Engineer: A tryptophan on a strand stands out at this site on our target, a bacterial DUF1579 domain-containing protein.

The target sequence is: MVGGATHDFDFNHGDWVVTNKRLVQRGANSHEWEVFTSYEKAQLWMGGMVSIDESDFPTKGFRGMSLRTYNPQKDEWAIYWINSGDGILQPPVFGRFEKGVGIFTGDDTDGDRPVKVKFHWSRTDTESPRWSQSFSYDDGNTWETNWIMEFARPE

The starting minibinder is: MTEEEEREAFKEFAFYRILEALLEEAEEDPGMAPLAQELYDEFLEKFGRSYPSLREAAERIRRR

In silico complex, binder last:
Amino acid sequence: MVGGATHDFDFNHGDWVVTNKRLVQRGANSHEWEVFTSYEKAQLWMGGMVSIDESDFPTKGFRGMSLRTYNPQKDEWAIYWINSGDGILQPPVFGRFEKGVGIFTGDDTDGDRPVKVKFHWSRTDTESPRWSQSFSYDDGNTWETNWIMEFARPE
Amino acid sequence: MTEEEEREAFKEFAFYRILEALLEEAEEDPGMAPLAQELYDEFLEKFGRSYPSLREAAERIRRR
Repeated sequence: MVGGATHDFDFNHGDWVVTNKRLVQRGANSHEWEVFTSYEKAQLWMGGMVSIDESDFPTKGFRGMSLRTYNPQKDEWAIYWINSGDGILQPPVFGRFEKGVGIFTGDDTDGDRPVKVKFHWSRTDTESPRWSQSFSYDDGNTWETNWIMEFARPE
Repeated sequence: MTEEEEREAFKEFAFYRILEALLEEAEEDPGMAPLAQELYDEFLEKFGRSYPSLREAAERIRRR
């Protein structure tokens, strides 16, 4: 039965003003963060089996699109991302929600360094959902959070 | 080109790239075929353009 999981991204529907906090230097045990604002619009298609998020990062000079697709046979979401800066479709991450918390993992690179990637969605039952990205440079043994997004509805 | 036209152009490009990946996945995973087909139909309806590579991929997974 797949009815419940197709609502996993319902919380994200509509317009958001997002406070971004991003690590200035990844993979260096740095504690310096940059802060910037983005603007997002998310839509649900196909009865909730697809979530589309269009984003605009004006101080960074790019736009992005995330598309999330639900596979009912695997009970699993895939999350795709592409940005206007390089036009490269990133490798997807895979996972699911449990009790309003989403954990998604995949493989990528940071420059020449292979990494494991983890997305973490939380507080999705509140008016202030939160997303974060973490990399592991040691095959999942330790993790460094390098990007945090805090969502708020526009005034 | 206006900001709105630029935004729409990026949206179409991004959707194209993701749809291309999903159609390729559906060739390897038949369980993905209904989703990929429906997304292709939505792409056609929204943007009104037929791209040969997407059309051919959609035909391949439909013919199975």

How do they meet?

Analyst: All the structures and binding effects here come from computation, with nothing measured in a lab. That tryptophan, the target's Trp45, touches binder Phe15, Leu39, Glu42 and Lys46. The binder's first helix crosses strands bearing target Met65, Leu67, Tyr80 and Ile82, with charged Glu54 and Arg63 near its beginning. The second helix covers target Met46 and Val50.

Engineer: What happens in the trial of A14K, in the binder's first helix?

Analyst: Predicted binding is far weaker. Binder Ala14 rests against target Met65, and with lysine there the binder cannot be placed reliably. A long, charged side chain probably does not fit where a methyl group meets a nonpolar surface.

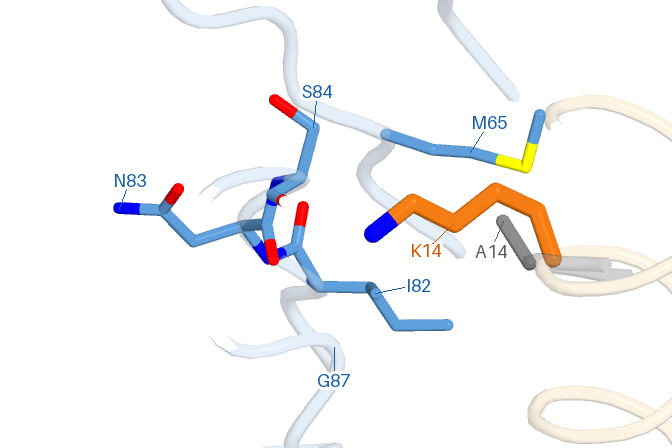
A14K is shown with the old side chain gray, the new one orange, and target residues including Met65 and Ile82 blue. These views use one predicted model apiece and draw its polar contacts as dashes; the text counts only contacts that most of the models share.

Engineer: And F10Y, F15W and L22F together, along the same helix?

Analyst: Computed binding drops sharply, and no dependable bound arrangement emerges. Originally, binder Phe10 lies against target Arg63, Gly64 and Ile82 through Ser84, binder Phe15 against target Trp45, and binder Leu22 against target Thr69 and Tyr80. Each replacement adds bulk, so crowding is plausible, but none can be singled out.

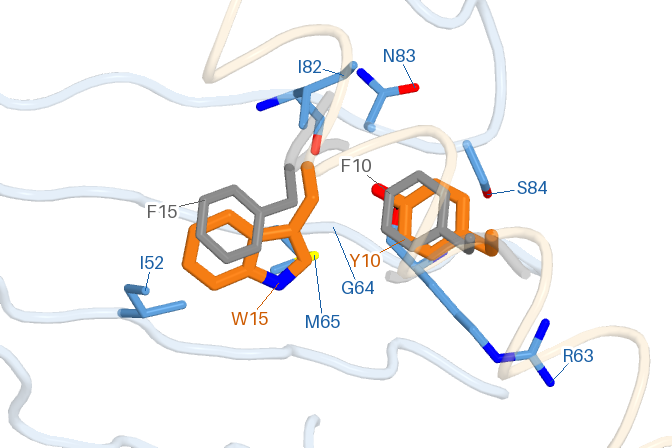
F10Y and F15W appear with target residues including Ile52, Arg63, Met65 and Ile82.

Engineer: What about L35I, in the second helix?

Analyst: Predicted binding is stronger, making this the best design so far. Leucine touches target Met46, Val50 and Thr69; isoleucine keeps Thr69 and trades the others for Met49. Binder Ile18 also gains target Ile82, and binder Leu39 gains target Leu67. Branching nearer the backbone may let both helices settle more snugly.

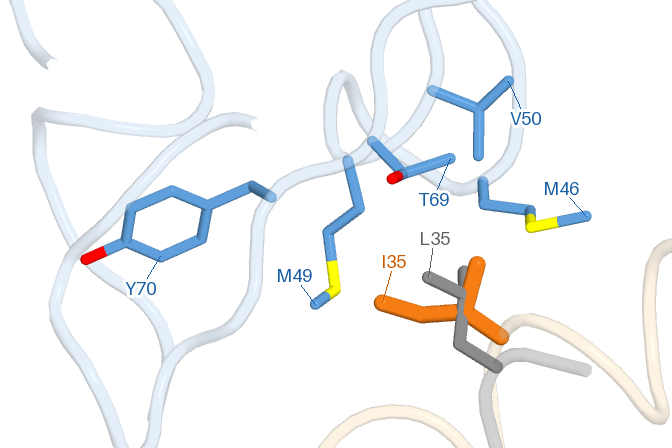
L35I is drawn among target Met46, Met49, Val50, Thr69 and Tyr70.

Engineer: With that carried forward, what does I35F do?

Analyst: The predicted effect is strongly negative, so Ile35 stays. The ring keeps target Met49 and Thr69 and adds Met46 and Val50. However, binder Ile18 loses target Met65 and Ile82, and binder Asp29 loses a hydrogen bond to target Asn71. The larger group seems to gain local contact by disturbing the fit elsewhere.

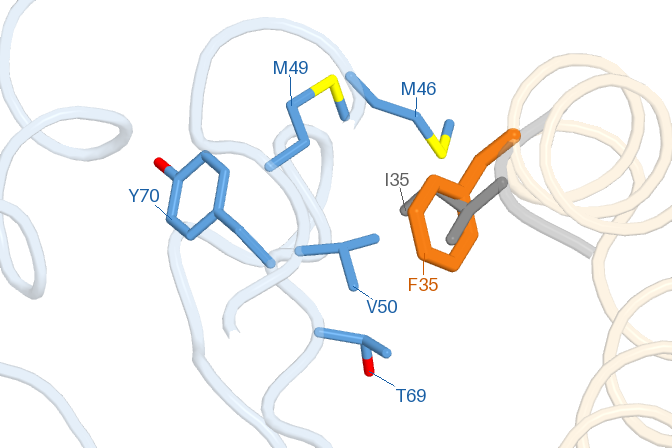
I35F appears beside target Met46, Met49, Val50, Thr69 and Tyr70.

Engineer: How does F10H fare, in the first helix?

Analyst: Computed binding goes down a long way. Histidine hydrogen-bonds to target Arg63 and still touches Ser84, but gives up phenylalanine's packing against Gly64, Ile82 and Asn83. The polar bond apparently cannot make up for a broad hydrophobic ring.

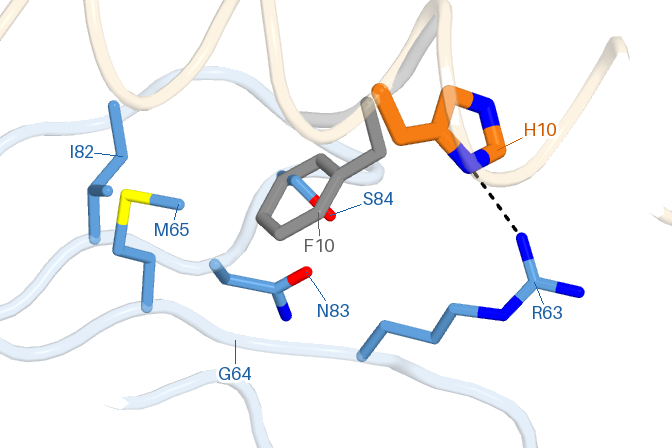
F10H is shown with target Arg63 through Met65 and Ile82 through Ser84.

Engineer: Suppose K11Q and F13R in the first helix come with E42S in the second?

Analyst: Predicted binding is weaker. Binder Gln11 makes a hydrogen bond to target Glu54 in place of lysine's salt bridge, while binder Arg13 abandons phenylalanine's contact with target Ile82 and Gly87. Binder Ser42 still meets target Trp45. Elsewhere, binder Arg7 pairs with target Glu54, but binder Arg17 and Ile35 lose target Gly87 and Thr69, respectively. Losing the ring may matter, though this trial does not isolate it.

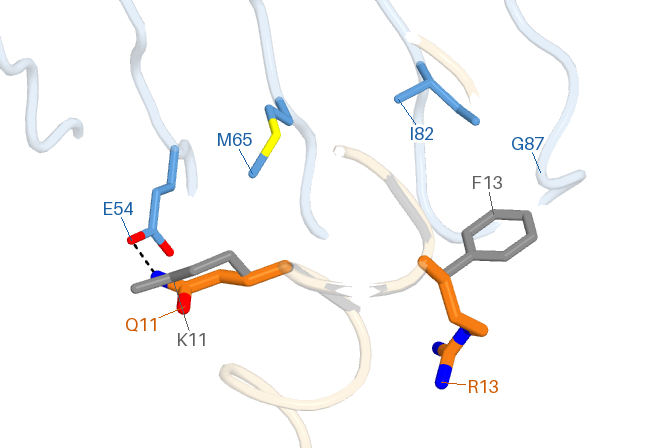
K11Q and F13R are drawn with target Glu54, Met65, Ile82 and Gly87.

Engineer: What comes of I18A, in the first helix?

Analyst: It has a large negative predicted effect. Binder Ile18 spans target Met65, Leu67, Tyr80 and Ile82, whereas alanine reaches only Leu67. That probably leaves a hollow in the hydrophobic center of the interface, which a new contact between binder Phe15 and target Ile52 does not offset.

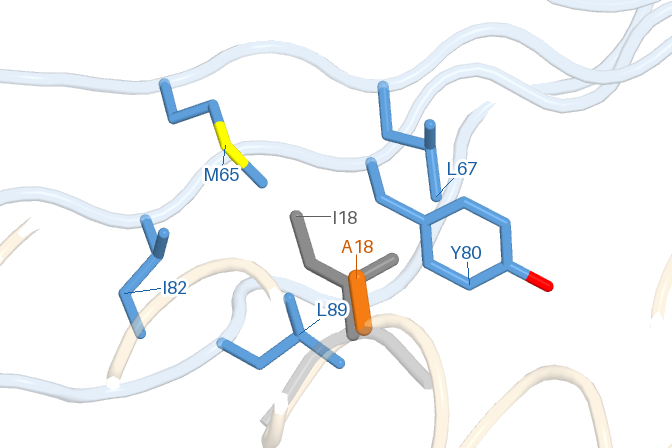
I18A appears among target Met65, Leu67, Tyr80, Ile82 and Leu89.

Engineer: And R17T, A21R and L22N, on that helix too?

Analyst: Predicted binding is much weaker, with no trustworthy placement of the binder. Beforehand, binder Arg17 touches target Ile82 and hydrogen-bonds to the Gly87 backbone. Binder Ala21 grazes target Tyr80 and Leu89, and binder Leu22 covers target Thr69 and Tyr80. The new polar groups may suit this largely nonpolar patch poorly, but their separate effects are unknown.

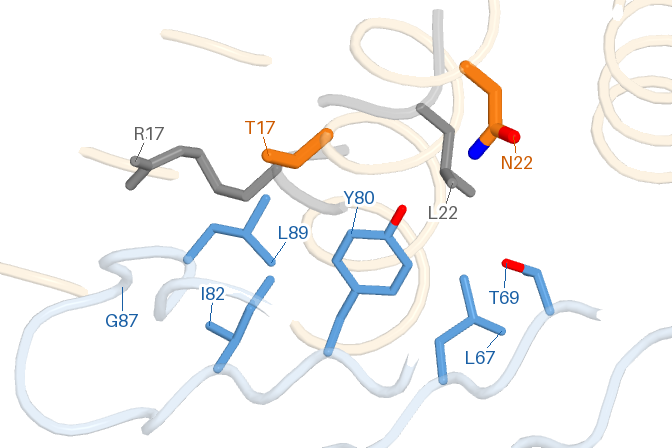
R17T and L22N are shown with target residues including Thr69, Tyr80, Ile82 and Gly87.

Engineer: What does E3Q do, near the start of that helix?

Analyst: Computed binding is about the same, and Glu3 stays. Its salt bridge to target Arg63 gives way to a glancing contact, suggesting that this charge pair contributes little.

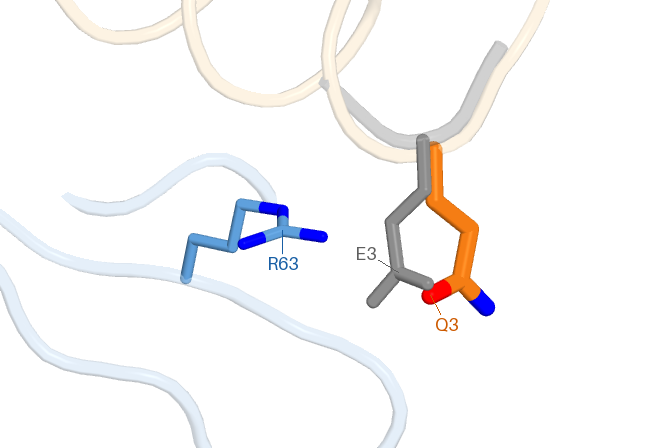
E3Q is drawn beside target Arg63.

Engineer: How about E42K, in the second helix?

Analyst: Computed binding goes up, and Lys42 joins Ile35 in the best design so far. Both glutamate and lysine lie against target Trp45, so the contacts alone do not explain the gain. A positive charge may sit more favorably beside the electron-rich indole ring.

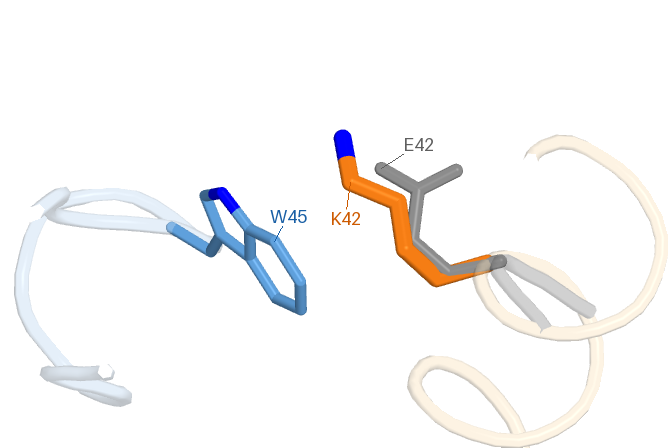
E42K appears next to target Trp45.

Engineer: What follows from R7E, F10Y and E25I, all in the first helix?

Analyst: The predicted effect is heavily negative, and the binder's position becomes uncertain. Before the change, binder Arg7 and Phe10 both lean on target Arg63, while binder Glu25 skims target Lys74 and Tyr80. Removing the like-charge pairing with Arg63 does not save the combination. Tyrosine at binder position 10 again accompanies a large loss, which makes its hydroxyl a suspect without proving the case.

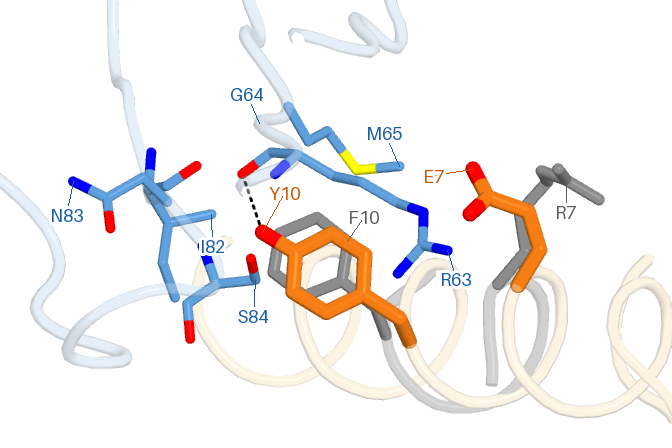
F10Y and R7E are shown with target Arg63 through Met65 and Ile82 through Ser84.

Engineer: And K11L, in the same helix?

Analyst: Predicted binding is essentially unchanged, so the replacement is not kept. Leucine preserves lysine's packing against target Glu54 and Met65 but loses the salt bridge. Binder Arg7 takes over pairing with target Glu54, and binder Phe15 gains target Met65, which may compensate.

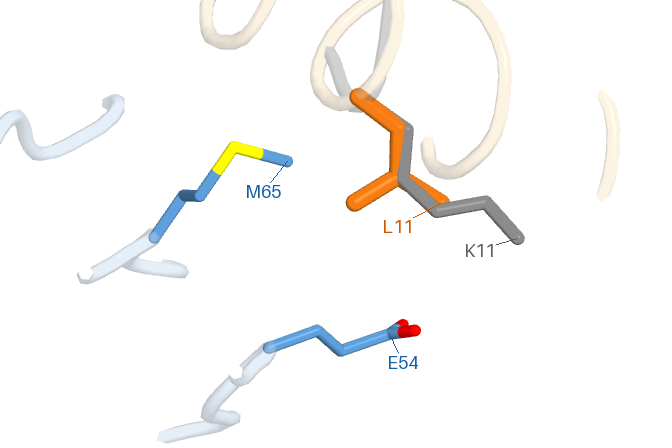
K11L is drawn with target Glu54 and Met65.

Engineer: What if K11L comes with G31A and D41E, in the second helix?

Analyst: The predicted effect is positive, and all three enter the best design so far. Binder Leu11 behaves as before. Binder Gly31 only brushes the target's Asn71 through Gln73, whereas alanine settles against Gln73. Binder position 41 makes no lasting contact either way, and binder Ile18 loses target Ile82. Since K11L alone is neutral, alanine's added contact and preference for helices offer a plausible explanation, but D41E or the combination could be responsible.

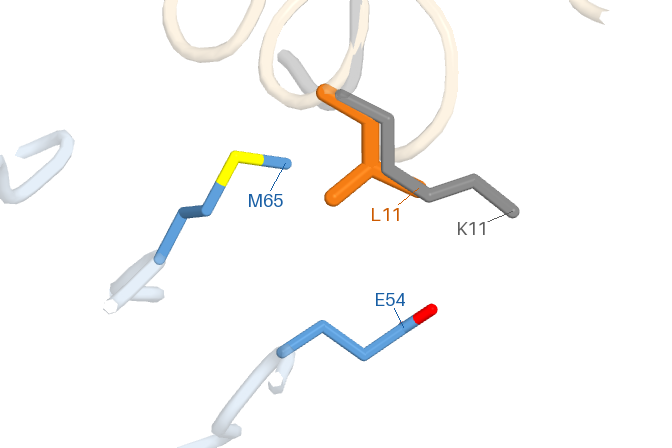
K11L appears beside target Glu54 and Met65.

Engineer: From there, what does Q37L do in the second helix?

Analyst: Computed binding holds level, and Gln37 stays. Neither side chain engages the target consistently. Binder Ile35 picks up target Thr69, without evident benefit.

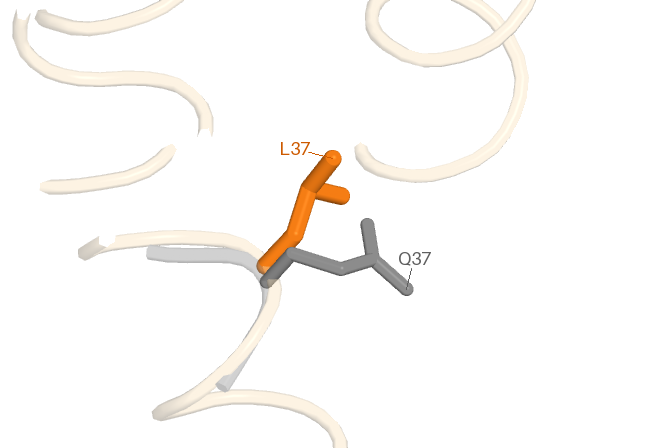
Q37L is shown with no target residue close enough to draw.

Engineer: How do E3D and F13Y in the first helix fare with A36T in the second?

Analyst: Their predicted effect is roughly neutral, so none is kept. Binder Asp3 forms a salt bridge with target Arg63, which glutamate scarcely reaches in this design. Binder Tyr13 keeps the ring's packing against target Ile82 and Gly87 and adds a hydrogen bond to the Gly87 backbone. Binder position 36 stays out of steady contact. The new polar bonds may merely repay the cost of shedding water.

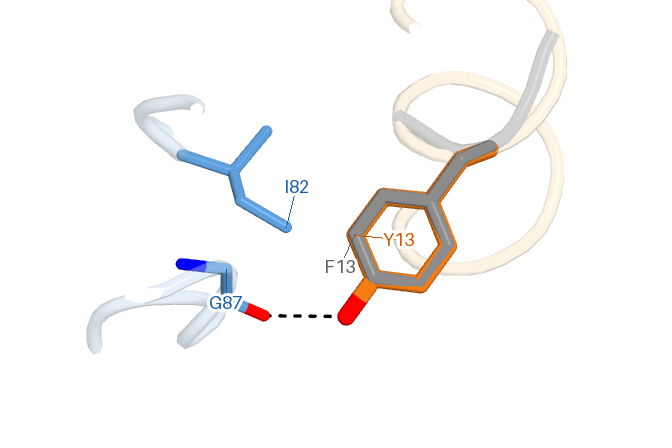
F13Y is drawn with target Ile82 and Gly87.

Engineer: What about E3Y and R7Q in the first helix, plus K42Y in the second?

Analyst: Computed binding falls steeply. Binder Tyr3 gains packing against target Arg63 and a hydrogen bond to Asp56. Binder Gln7 hydrogen-bonds to target Glu54 and Arg63 in place of arginine's salt bridge to Glu54, and binder Tyr42 stays against target Trp45. Losing the positive charges near target Glu54 and Trp45 could outweigh the new bonds, though the replacements cannot be separated.

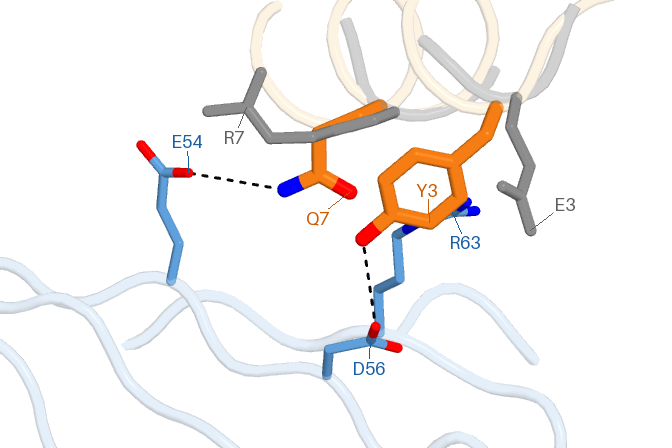
R7Q and E3Y appear with target Glu54, Asp56 and Arg63.

Engineer: And F13Y with the second-helix replacements P34E and Q37L?

Analyst: Predicted binding hardly moves, and the best design so far stands. Binder Tyr13 again retains the ring's contacts and bonds to the backbone of target Gly87. Binder positions 34 and 37 have no stable contact before or after. Tyrosine looks tolerated here, with no clear advantage.

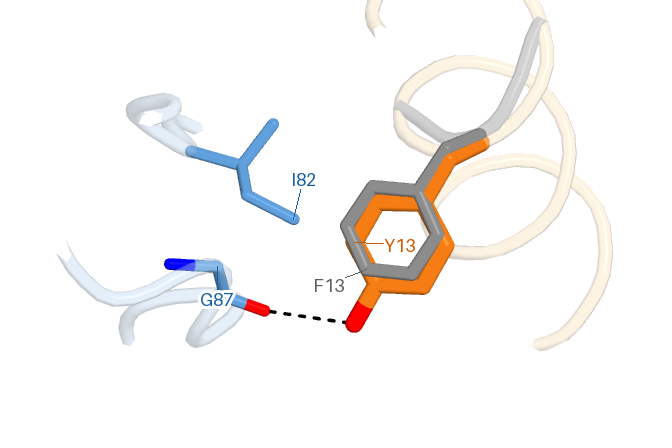
F13Y is shown beside target Ile82 and Gly87.

Engineer: What does S53E do, in the third helix?

Analyst: There is no real change in computed binding, so Ser53 stays. Neither serine nor glutamate holds a contact with the target, so the added charge presumably has no partner there.

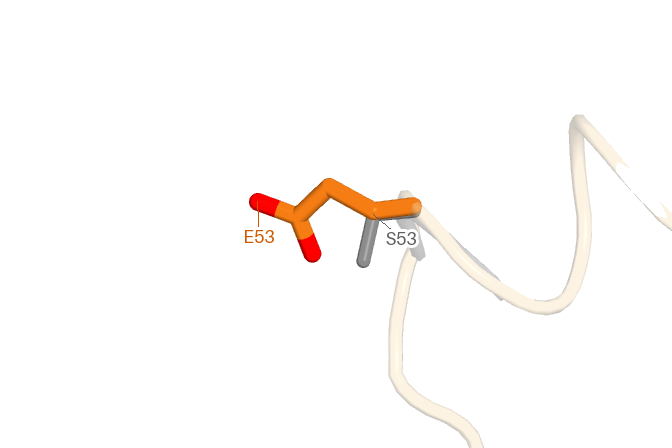
S53E appears with no target residue near enough to draw.

Engineer: And T2S, in the binder's opening loop?

Analyst: Predicted binding stays much the same, and Thr2 is retained. Both small hydroxyl-bearing residues lack persistent target contact, which probably explains the indifference.

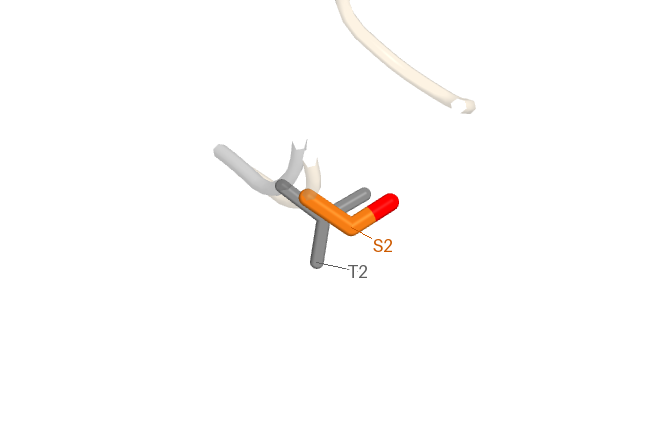
T2S is shown without any target residue in drawing range.

Engineer: Which design is best overall?

Analyst: The one carrying K11L, G31A, L35I, D41E and E42K. Its predicted binding is far stronger than the starting design's, and its interface is modelled with confidence.

Its sequence is: MTEEEEREAFLEFAFYRILEALLEEAEEDPAMAPIAQELYEKFLEKFGRSYPSLREAAERIRRR

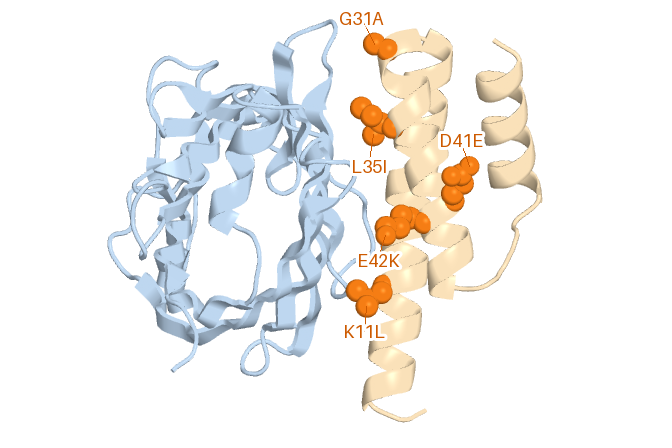
The whole final complex shows the target in pale blue and the binder in pale orange, with side chains that differ from the start as orange spheres.

Engineer: What does this target want from a binder?

Analyst: The predictions favor closely fitted hydrophobic side chains across the target's strands. The clearest cases are binder Phe10 against target Arg63, Gly64 and Ile82 through Ser84, a small binder Ala14 over target Met65, and binder Ile18 against target Met65, Leu67 and Tyr80. At binder position 35, beside target Met49, they prefer isoleucine to leucine or phenylalanine. Beside target Trp45, which binder Phe15, Leu39 and Lys46 also cover, they prefer lysine to glutamate at binder position 42.

More tentatively, they favor an aromatic ring at binder position 13, alanine at 31, and a positive charge at 7 or 11 to pair with target Glu54. They argue against lysine at binder position 14, histidine and possibly tyrosine at 10, and trimming 18 to alanine. Extra polar bonds at the rim and the isolated replacements away from the interface bring little predicted gain.